Client: What is the starting design, and how does it sit on its target, a CHAP domain-containing protein from Treponema sp.?

Target sequence: MTLIDFVNKYIKTKVDFDGHYGPQCVDLYRQYCRDVWKIPHTGAVEGAKDLVERYEGLPEEKKHLCLVKGMYSGMEGDAAVWGATKNNPYGHVAIVLARKLDCMLVFEQDGFKKDGAKLAFRSCNNVIGYLRPWPKED

Starting minibinder sequence: DREEIRRAIDELLDAAAEYMRRRRGGGPDDDPDFEFAASSADVSALEGMSPEEFLRFLRAASRNLSPSELLEKILIFMFVLVRRLQRAA

Predicted structure:
């Protein structure tokens, strides 16, 4: 399944991967890991920011996904992770469709609104990392 | 053509970035999240537009619409383009 196939399959639907503690944004991320990246098992997190802040303690993610730090390093297909804010102590995760400078078109699910998977514009401000598959050899 | 659609997404993202900067205007560092709120009728109205036609529409609309309203129009058209990418596969 491609990124575009994934977006068109899940847009306007509610993705509940596991019903865990994390916000619904992590549910969409886990569905993406399984359907697009073929990573069947991801570690439990309390919030999306833990995908970066606790990366060293997440062996399945670390095995399959490279963590790239750098606020403006996002690429199509990445999972972008935002840190905590005043109104969101858990952070946020979304799938990058395009980035130009400090602006991104993303595919995401909002755990607070629970209105399902949607397109959105997000600033790169407070991005703490990007997750993408490890590079393949030549 | 997929490459033409991707170039259009890139151009529209430039416009979106400008309107996001105007919307923030030195305000709080809040997430500028925009939900897709368009009705099915709104999507249908844009479904037949070329990216060039939409950019002309957007330039005309920018005289009367707020940055948030312009971002909403761009986001609706982004949804149209994403559907075109799937059909182009």

Consultant: The binder's first and fourth helices cover a largely hydrophobic patch around the target's Phe121, Leu105 and Leu119. The first helix also forms salt bridges to the target's Glu76, Lys100 and Asp102, while a binder loop runs past the target's Lys118 and Arg122. All structures and binding effects here are computed estimates that experiments would have to confirm.

Client: What happens when the binder's Leu13 goes to Met and Ala38 to Pro?

Consultant: Computed binding goes up, and this variant becomes the running best. Met13, in the first helix, keeps leucine's contacts and also reaches the target's Leu105, perhaps because it is longer and more flexible. In the loop, Pro38 gains a backbone hydrogen bond to the target's Lys12. Either change could be responsible.

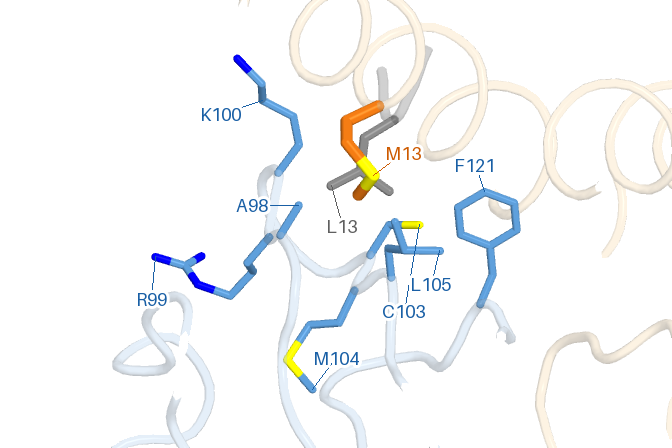
Leu13 to Met near the target's Lys100, Leu105 and Phe121, with the old side chain gray, the new one orange and target residues blue. Only one of the repeated predictions is pictured each time, with dashes for its possible hydrogen bonds; the text counts only contacts that most of the models share.

Client: With those carried forward, what about Ala17 to Arg in the first helix?

Consultant: Predicted binding is about the same, so the change is not kept. Alanine only grazes the target, whereas arginine pairs with its Asp102 and rests against its Cys103. However, the pose shifts, costing the binder's Asp10 its salt bridge and Met13 some packing, which may cancel the gain.

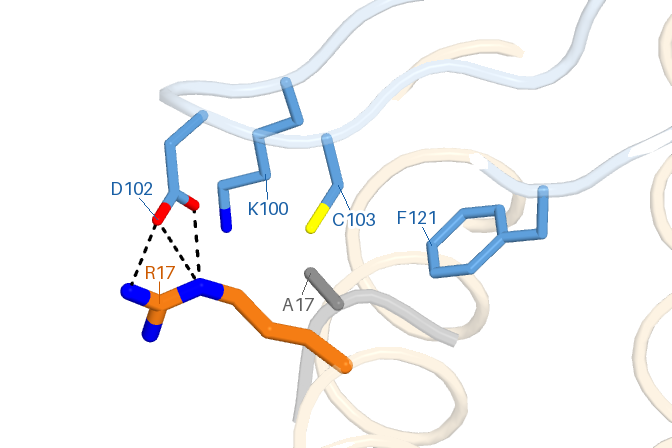
Ala17 to Arg beside the target's Lys100, Asp102 and Cys103.

Client: And Asp33 to Leu, in the binder's loop?

Consultant: Computed binding holds roughly level, and Asp33 stays. Aspartate lies against the target's Arg122 and Ser123 and hydrogen bonds to the Ser123 backbone. Leucine gives that up and merely brushes the target's Phe121, so those contacts appear dispensable.

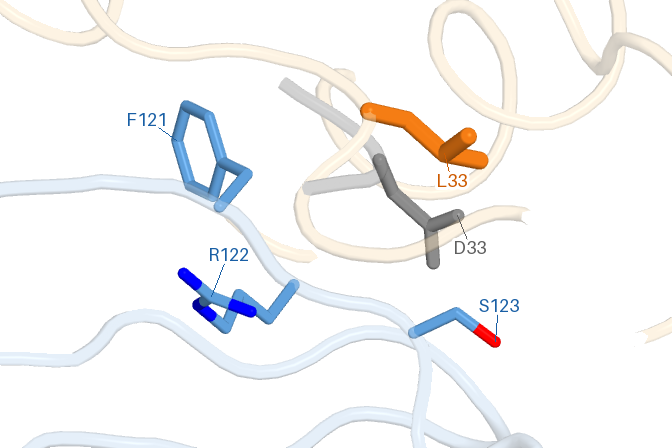
Asp33 to Leu with the target's Phe121, Arg122 and Ser123.

Client: Suppose the binder's Glu35 and Met78 both go to Trp?

Consultant: That is expected to be a much weaker binder. In the loop, Trp35 forfeits glutamate's salt bridges to the target's Lys113 and Lys118. Trp78, in the fourth helix, touches more of the hydrophobic patch, but the binder's neighboring Leu75, Phe79 and Val82 lose contacts. Crowding, lost charge pairing or both could explain it.

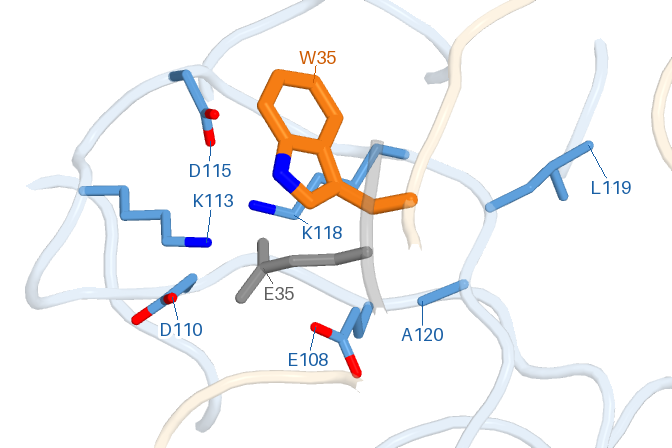
Glu35 to Trp among the target's Lys113, Asp115, Lys118 and Ala120.

Client: How about Ala16 to Gln with Leu85 to Glu?

Consultant: The variant is predicted to bind far worse, and its position on the target cannot be modelled reliably. In the running best, Ala16 meets the target's Phe121 and Leu85 meets its Ile4. Polar replacements plausibly suit neither hydrophobic partner, though there are no dependable new contacts to check.

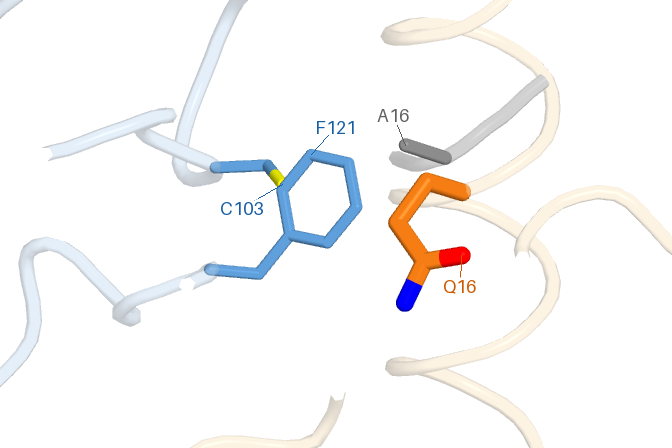
Ala16 to Gln near the target's Cys103 and Phe121.

Client: What do Arg24 to Met and Leu71 to Ser do?

Consultant: Computed binding goes down sharply. The binder's Arg24 has only a glancing contact here, and methionine makes no lasting one. Leu71, in the fourth helix, sits against the target's Phe121, which small, polar serine hardly reaches. Uncovering that ring is the likelier cause, although the changes come together.

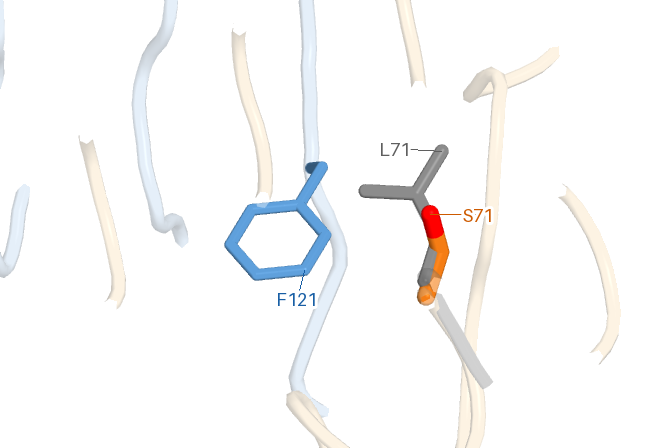
Leu71 to Ser beside the target's Phe121.

Client: And Arg6 to Asn together with Asp30 to Leu?

Consultant: This is a poorer predicted binder. Arg6, in the first helix, forms a salt bridge with the target's Glu76, and Asp30, in the loop, hydrogen bonds to the target's Asn87. Neither replacement holds on to the target, so either lost polar link might matter.

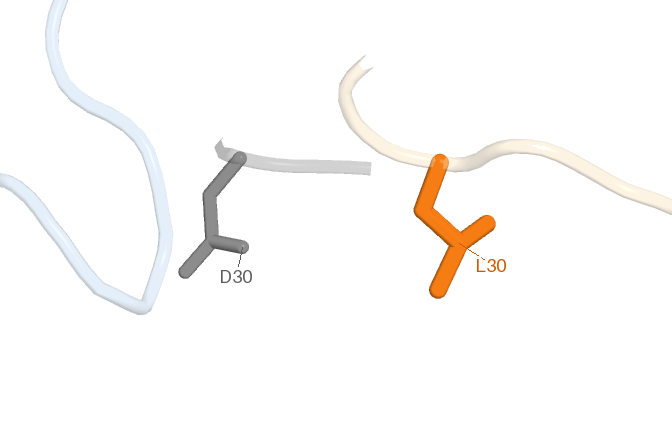
Asp30 to Leu, with the old binder laid onto the new pose and no target residue close enough to draw.

Client: How does Ala37 to His fare?

Consultant: Predicted binding is essentially unchanged, so the running best stands. Alanine at this loop position skims the target's Asp115, while histidine leans on its Lys12 and Lys118. Touching flexible lysine side chains may simply be worth little.

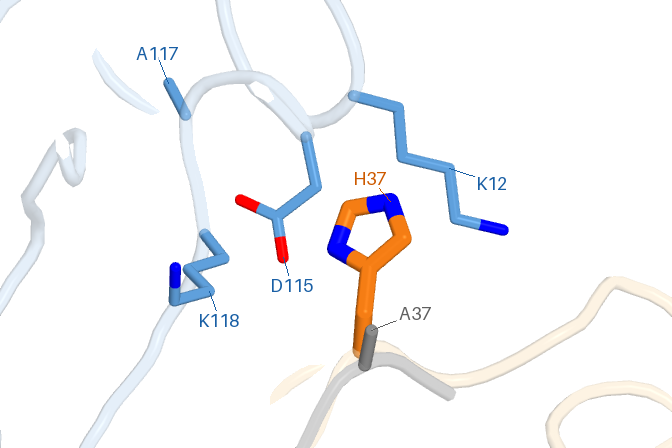
Ala37 to His near the target's Lys12, Asp115 and Lys118.

Client: What about Arg6 to Tyr and Ile9 to Leu, both in the first helix?

Consultant: The pair is expected to make a weaker binder. Uncharged tyrosine cannot keep the salt bridge to the target's Glu76, and leucine, like isoleucine, only grazes the target's Ala98. The pose also moves, drawing the binder's Met13 off the target's Cys103 and Leu105, which may add to the cost.

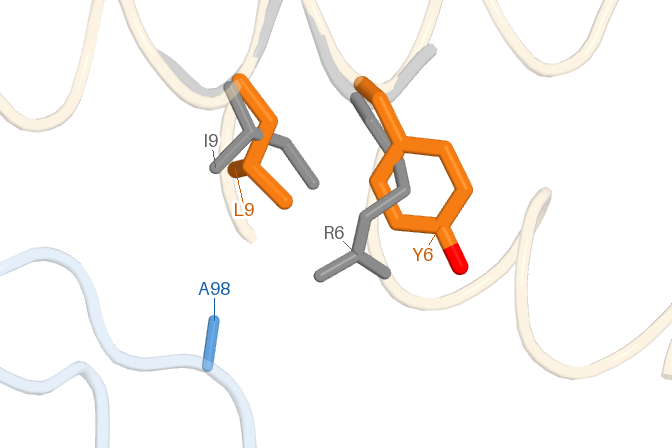
Arg6 to Tyr and Ile9 to Leu with the target's Ala98, the old binder laid onto the new pose.

Client: Suppose Glu35 goes to Arg and Gln86 to Pro?

Consultant: Computed binding goes down a long way. Arg35 pairs with the target's Glu108 and Asp110, whose charges oppose glutamate's approach, but surrenders the salt bridges to the target's lysines. Pro86 loses glutamine's contacts with the target's Asp5 and Asn8, and the binder's Val82 loses its backbone hydrogen bond to Asn8. Proline may distort the fourth helix, so the charge reversal cannot be judged alone.

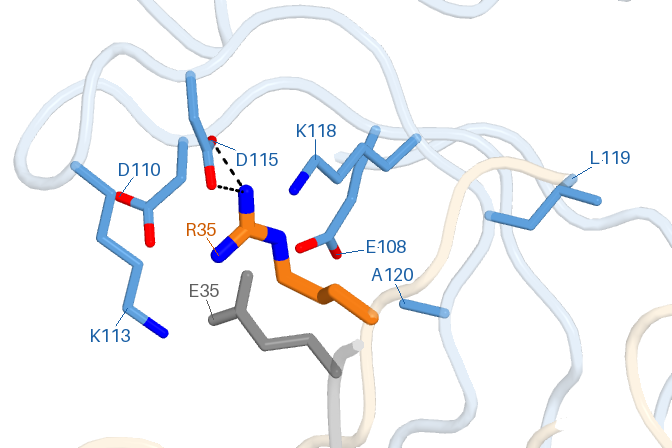
Glu35 to Arg among the target's Glu108, Asp110, Lys113 and Lys118.

Client: And Asp33 to Ala?

Consultant: This is a better predicted binder and becomes the running best, joining Met13 and Pro38. Alanine stays against the target's Arg122 but drops aspartate's links to the target's Ser123. The contacts do not explain the gain. Since leucine brings no benefit, removing the charge seems insufficient, and a small side chain may let the loop settle more comfortably.

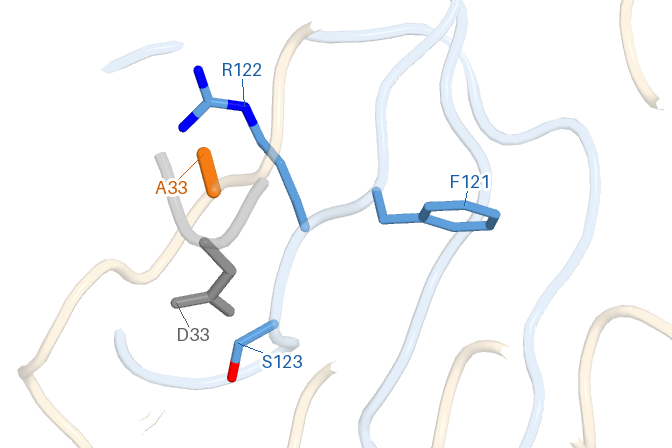
Asp33 to Ala with the target's Phe121, Arg122 and Ser123.

Client: On that background, what do Arg6 to Ser and Pro38 to Asp do?

Consultant: The variant is predicted to bind worse. Ser6 loses the link to the target's Glu76, while Asp38 swaps proline's backbone hydrogen bond to the target's Lys12 for a salt bridge. Losing Arg6 again accompanies a decline, but losing proline's stiffness in the loop could also contribute.

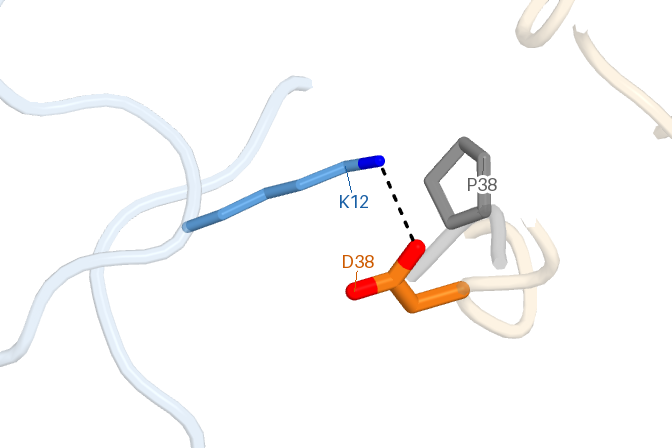
Pro38 to Asp beside the target's Lys12.

Client: How about Asp14 to Asn with Met78 to Gln?

Consultant: It is a far poorer predicted binder. Neutral Asn14 loses aspartate's salt bridge to the target's Lys100, and polar Gln78 scarcely meets the target's Leu105, where methionine nestles. The binder also shifts, breaking the salt bridges of its Arg6 and Arg24. Both charge pairing and hydrophobic fit appear to suffer.

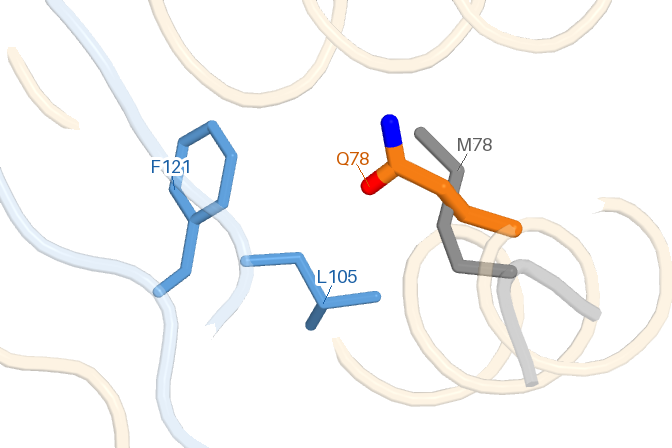
Met78 to Gln near the target's Leu105 and Phe121, with the old binder laid onto the new pose.

Client: What happens with Ala17 to Met and Pro32 to Val?

Consultant: Computed binding goes down. Met17 reaches the target's Lys100, Cys103 and Phe121, but Val32 loses proline's backbone hydrogen bond to the target's Ser123. As with arginine at position 17, the binder's Asp10 loses its salt bridge and Met13 some packing, suggesting that long side chains here gain contacts at their neighbors' expense.

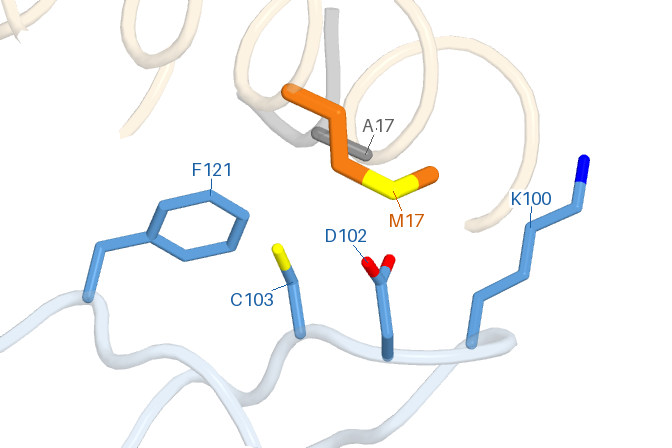
Ala17 to Met beside the target's Lys100, Cys103 and Phe121.

Client: And Phe34 to Tyr with Leu71 to Ser?

Consultant: A much weaker binder is expected. In the loop, Tyr34 loses the backbone hydrogen bond that Phe34 makes with the target's Phe121, and Ser71 again falls short of that residue's ring. Both variants containing Ser71 drop steeply, which points to Leu71 without isolating it.

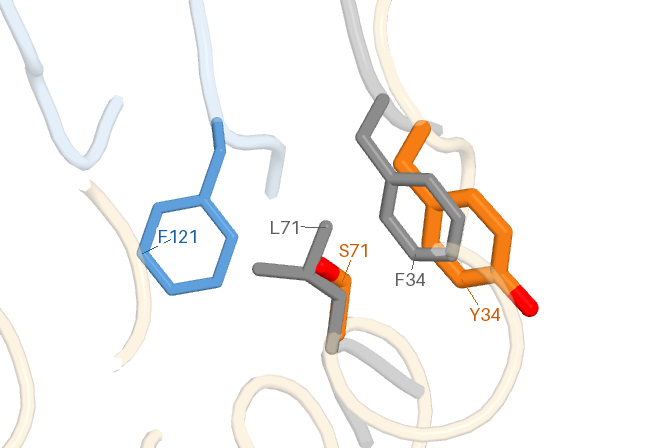
Phe34 to Tyr and Leu71 to Ser around the target's Phe121.

Client: What if Met13 alone returns to Leu?

Consultant: The variant is predicted to bind worse, which supports methionine in its own right. Leucine touches the same target residues here, including Leu105, so reach alone is no explanation. The binder's Asp10 salt bridge and Pro32 backbone bond disappear, hinting that unbranched methionine lets the surrounding interface seat better.

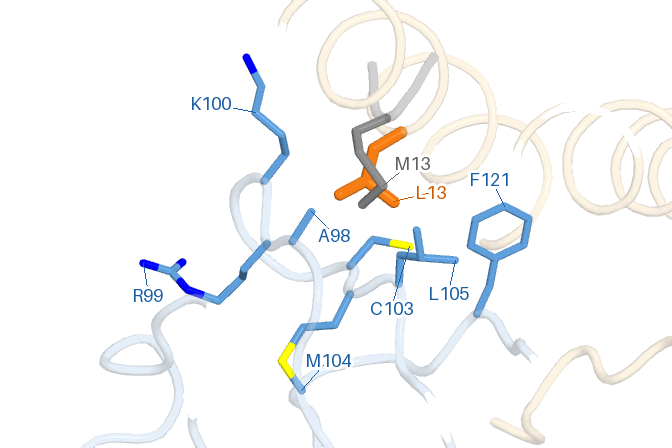
Met13 to Leu among the target's Ala98, Lys100, Leu105 and Phe121.

Client: How does Phe36 to Tyr fare?

Consultant: Computed binding barely moves, and Phe36 stays. Either ring at this loop position only brushes the target around Leu119, so the added hydroxyl seems to find nothing useful to do.

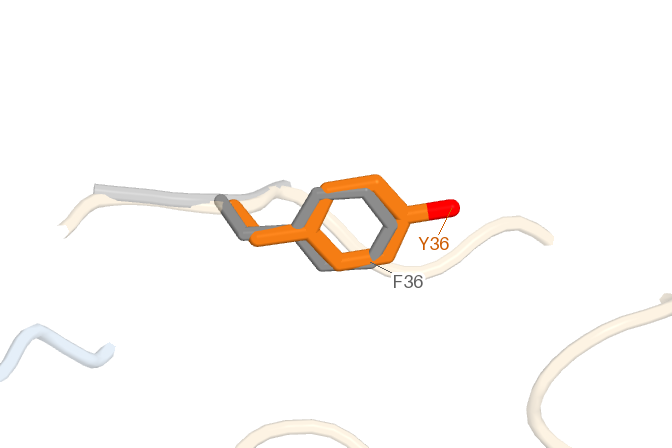
Phe36 to Tyr, with no target residue close enough to draw.

Client: And Ala16 to Tyr?

Consultant: This is expected to be a far weaker binder. Tyrosine keeps alanine's contact with the target's Phe121 and adds its Cys103, but the binder's Met13 and Met20 both lose touch with Phe121. The large ring probably crowds them out. Together with the glutamine variant, this suggests that the position has little spare room.

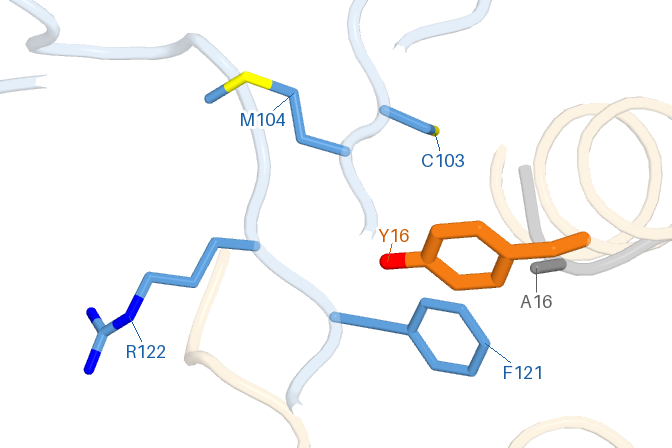
Ala16 to Tyr near the target's Cys103, Met104 and Phe121.

Client: Which design is best overall?

Consultant: The one combining Leu13 to Met, Asp33 to Ala and Ala38 to Pro. It is predicted to bind far better than the starting design, and its interface is modelled with confidence.

Final sequence: DREEIRRAIDELMDAAAEYMRRRRGGGPDDDPAFEFAPSSADVSALEGMSPEEFLRFLRAASRNLSPSELLEKILIFMFVLVRRLQRAA

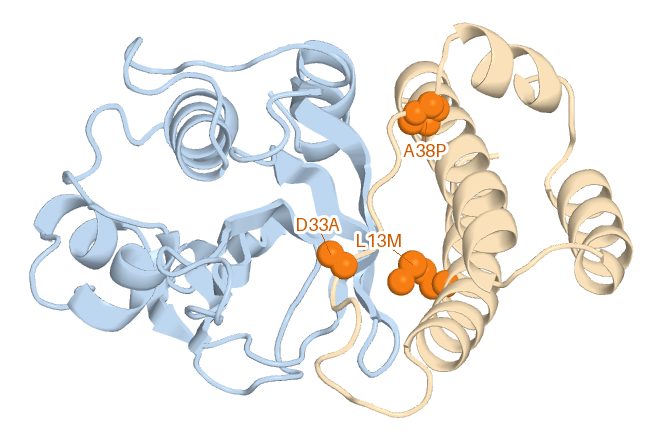
The whole final complex, with the target pale blue, the binder pale orange and side chains that differ from the start as orange spheres.

Client: So what does this target want from a binder?

Consultant: The predictions favor a close hydrophobic fit around the target's Phe121 and Leu105. On the binder, that means flexible Met13, small Ala16, and nonpolar Met20, Leu71, Ile74, Leu75 and Met78, with Phe79, Val82 and Leu85 extending along the target's N-terminal region. Around this core, they favor binder Arg6 opposite the target's Glu76, and acidic residues at binder positions 10 and 14 opposite its Lys100. The preferred loop has small Ala33 and keeps Glu35, with backbone hydrogen bonds from Pro32, Phe34 and Pro38.

They argue against bulk at binder positions 16 and 78, polar residues at 71, 78 and 85, and proline at 86. Single changes directly support only the preferences at 13, 16 and 33, while the rest rely on paired changes or modelled contacts. Extra contacts alone do not raise predicted binding, especially when they displace existing ones.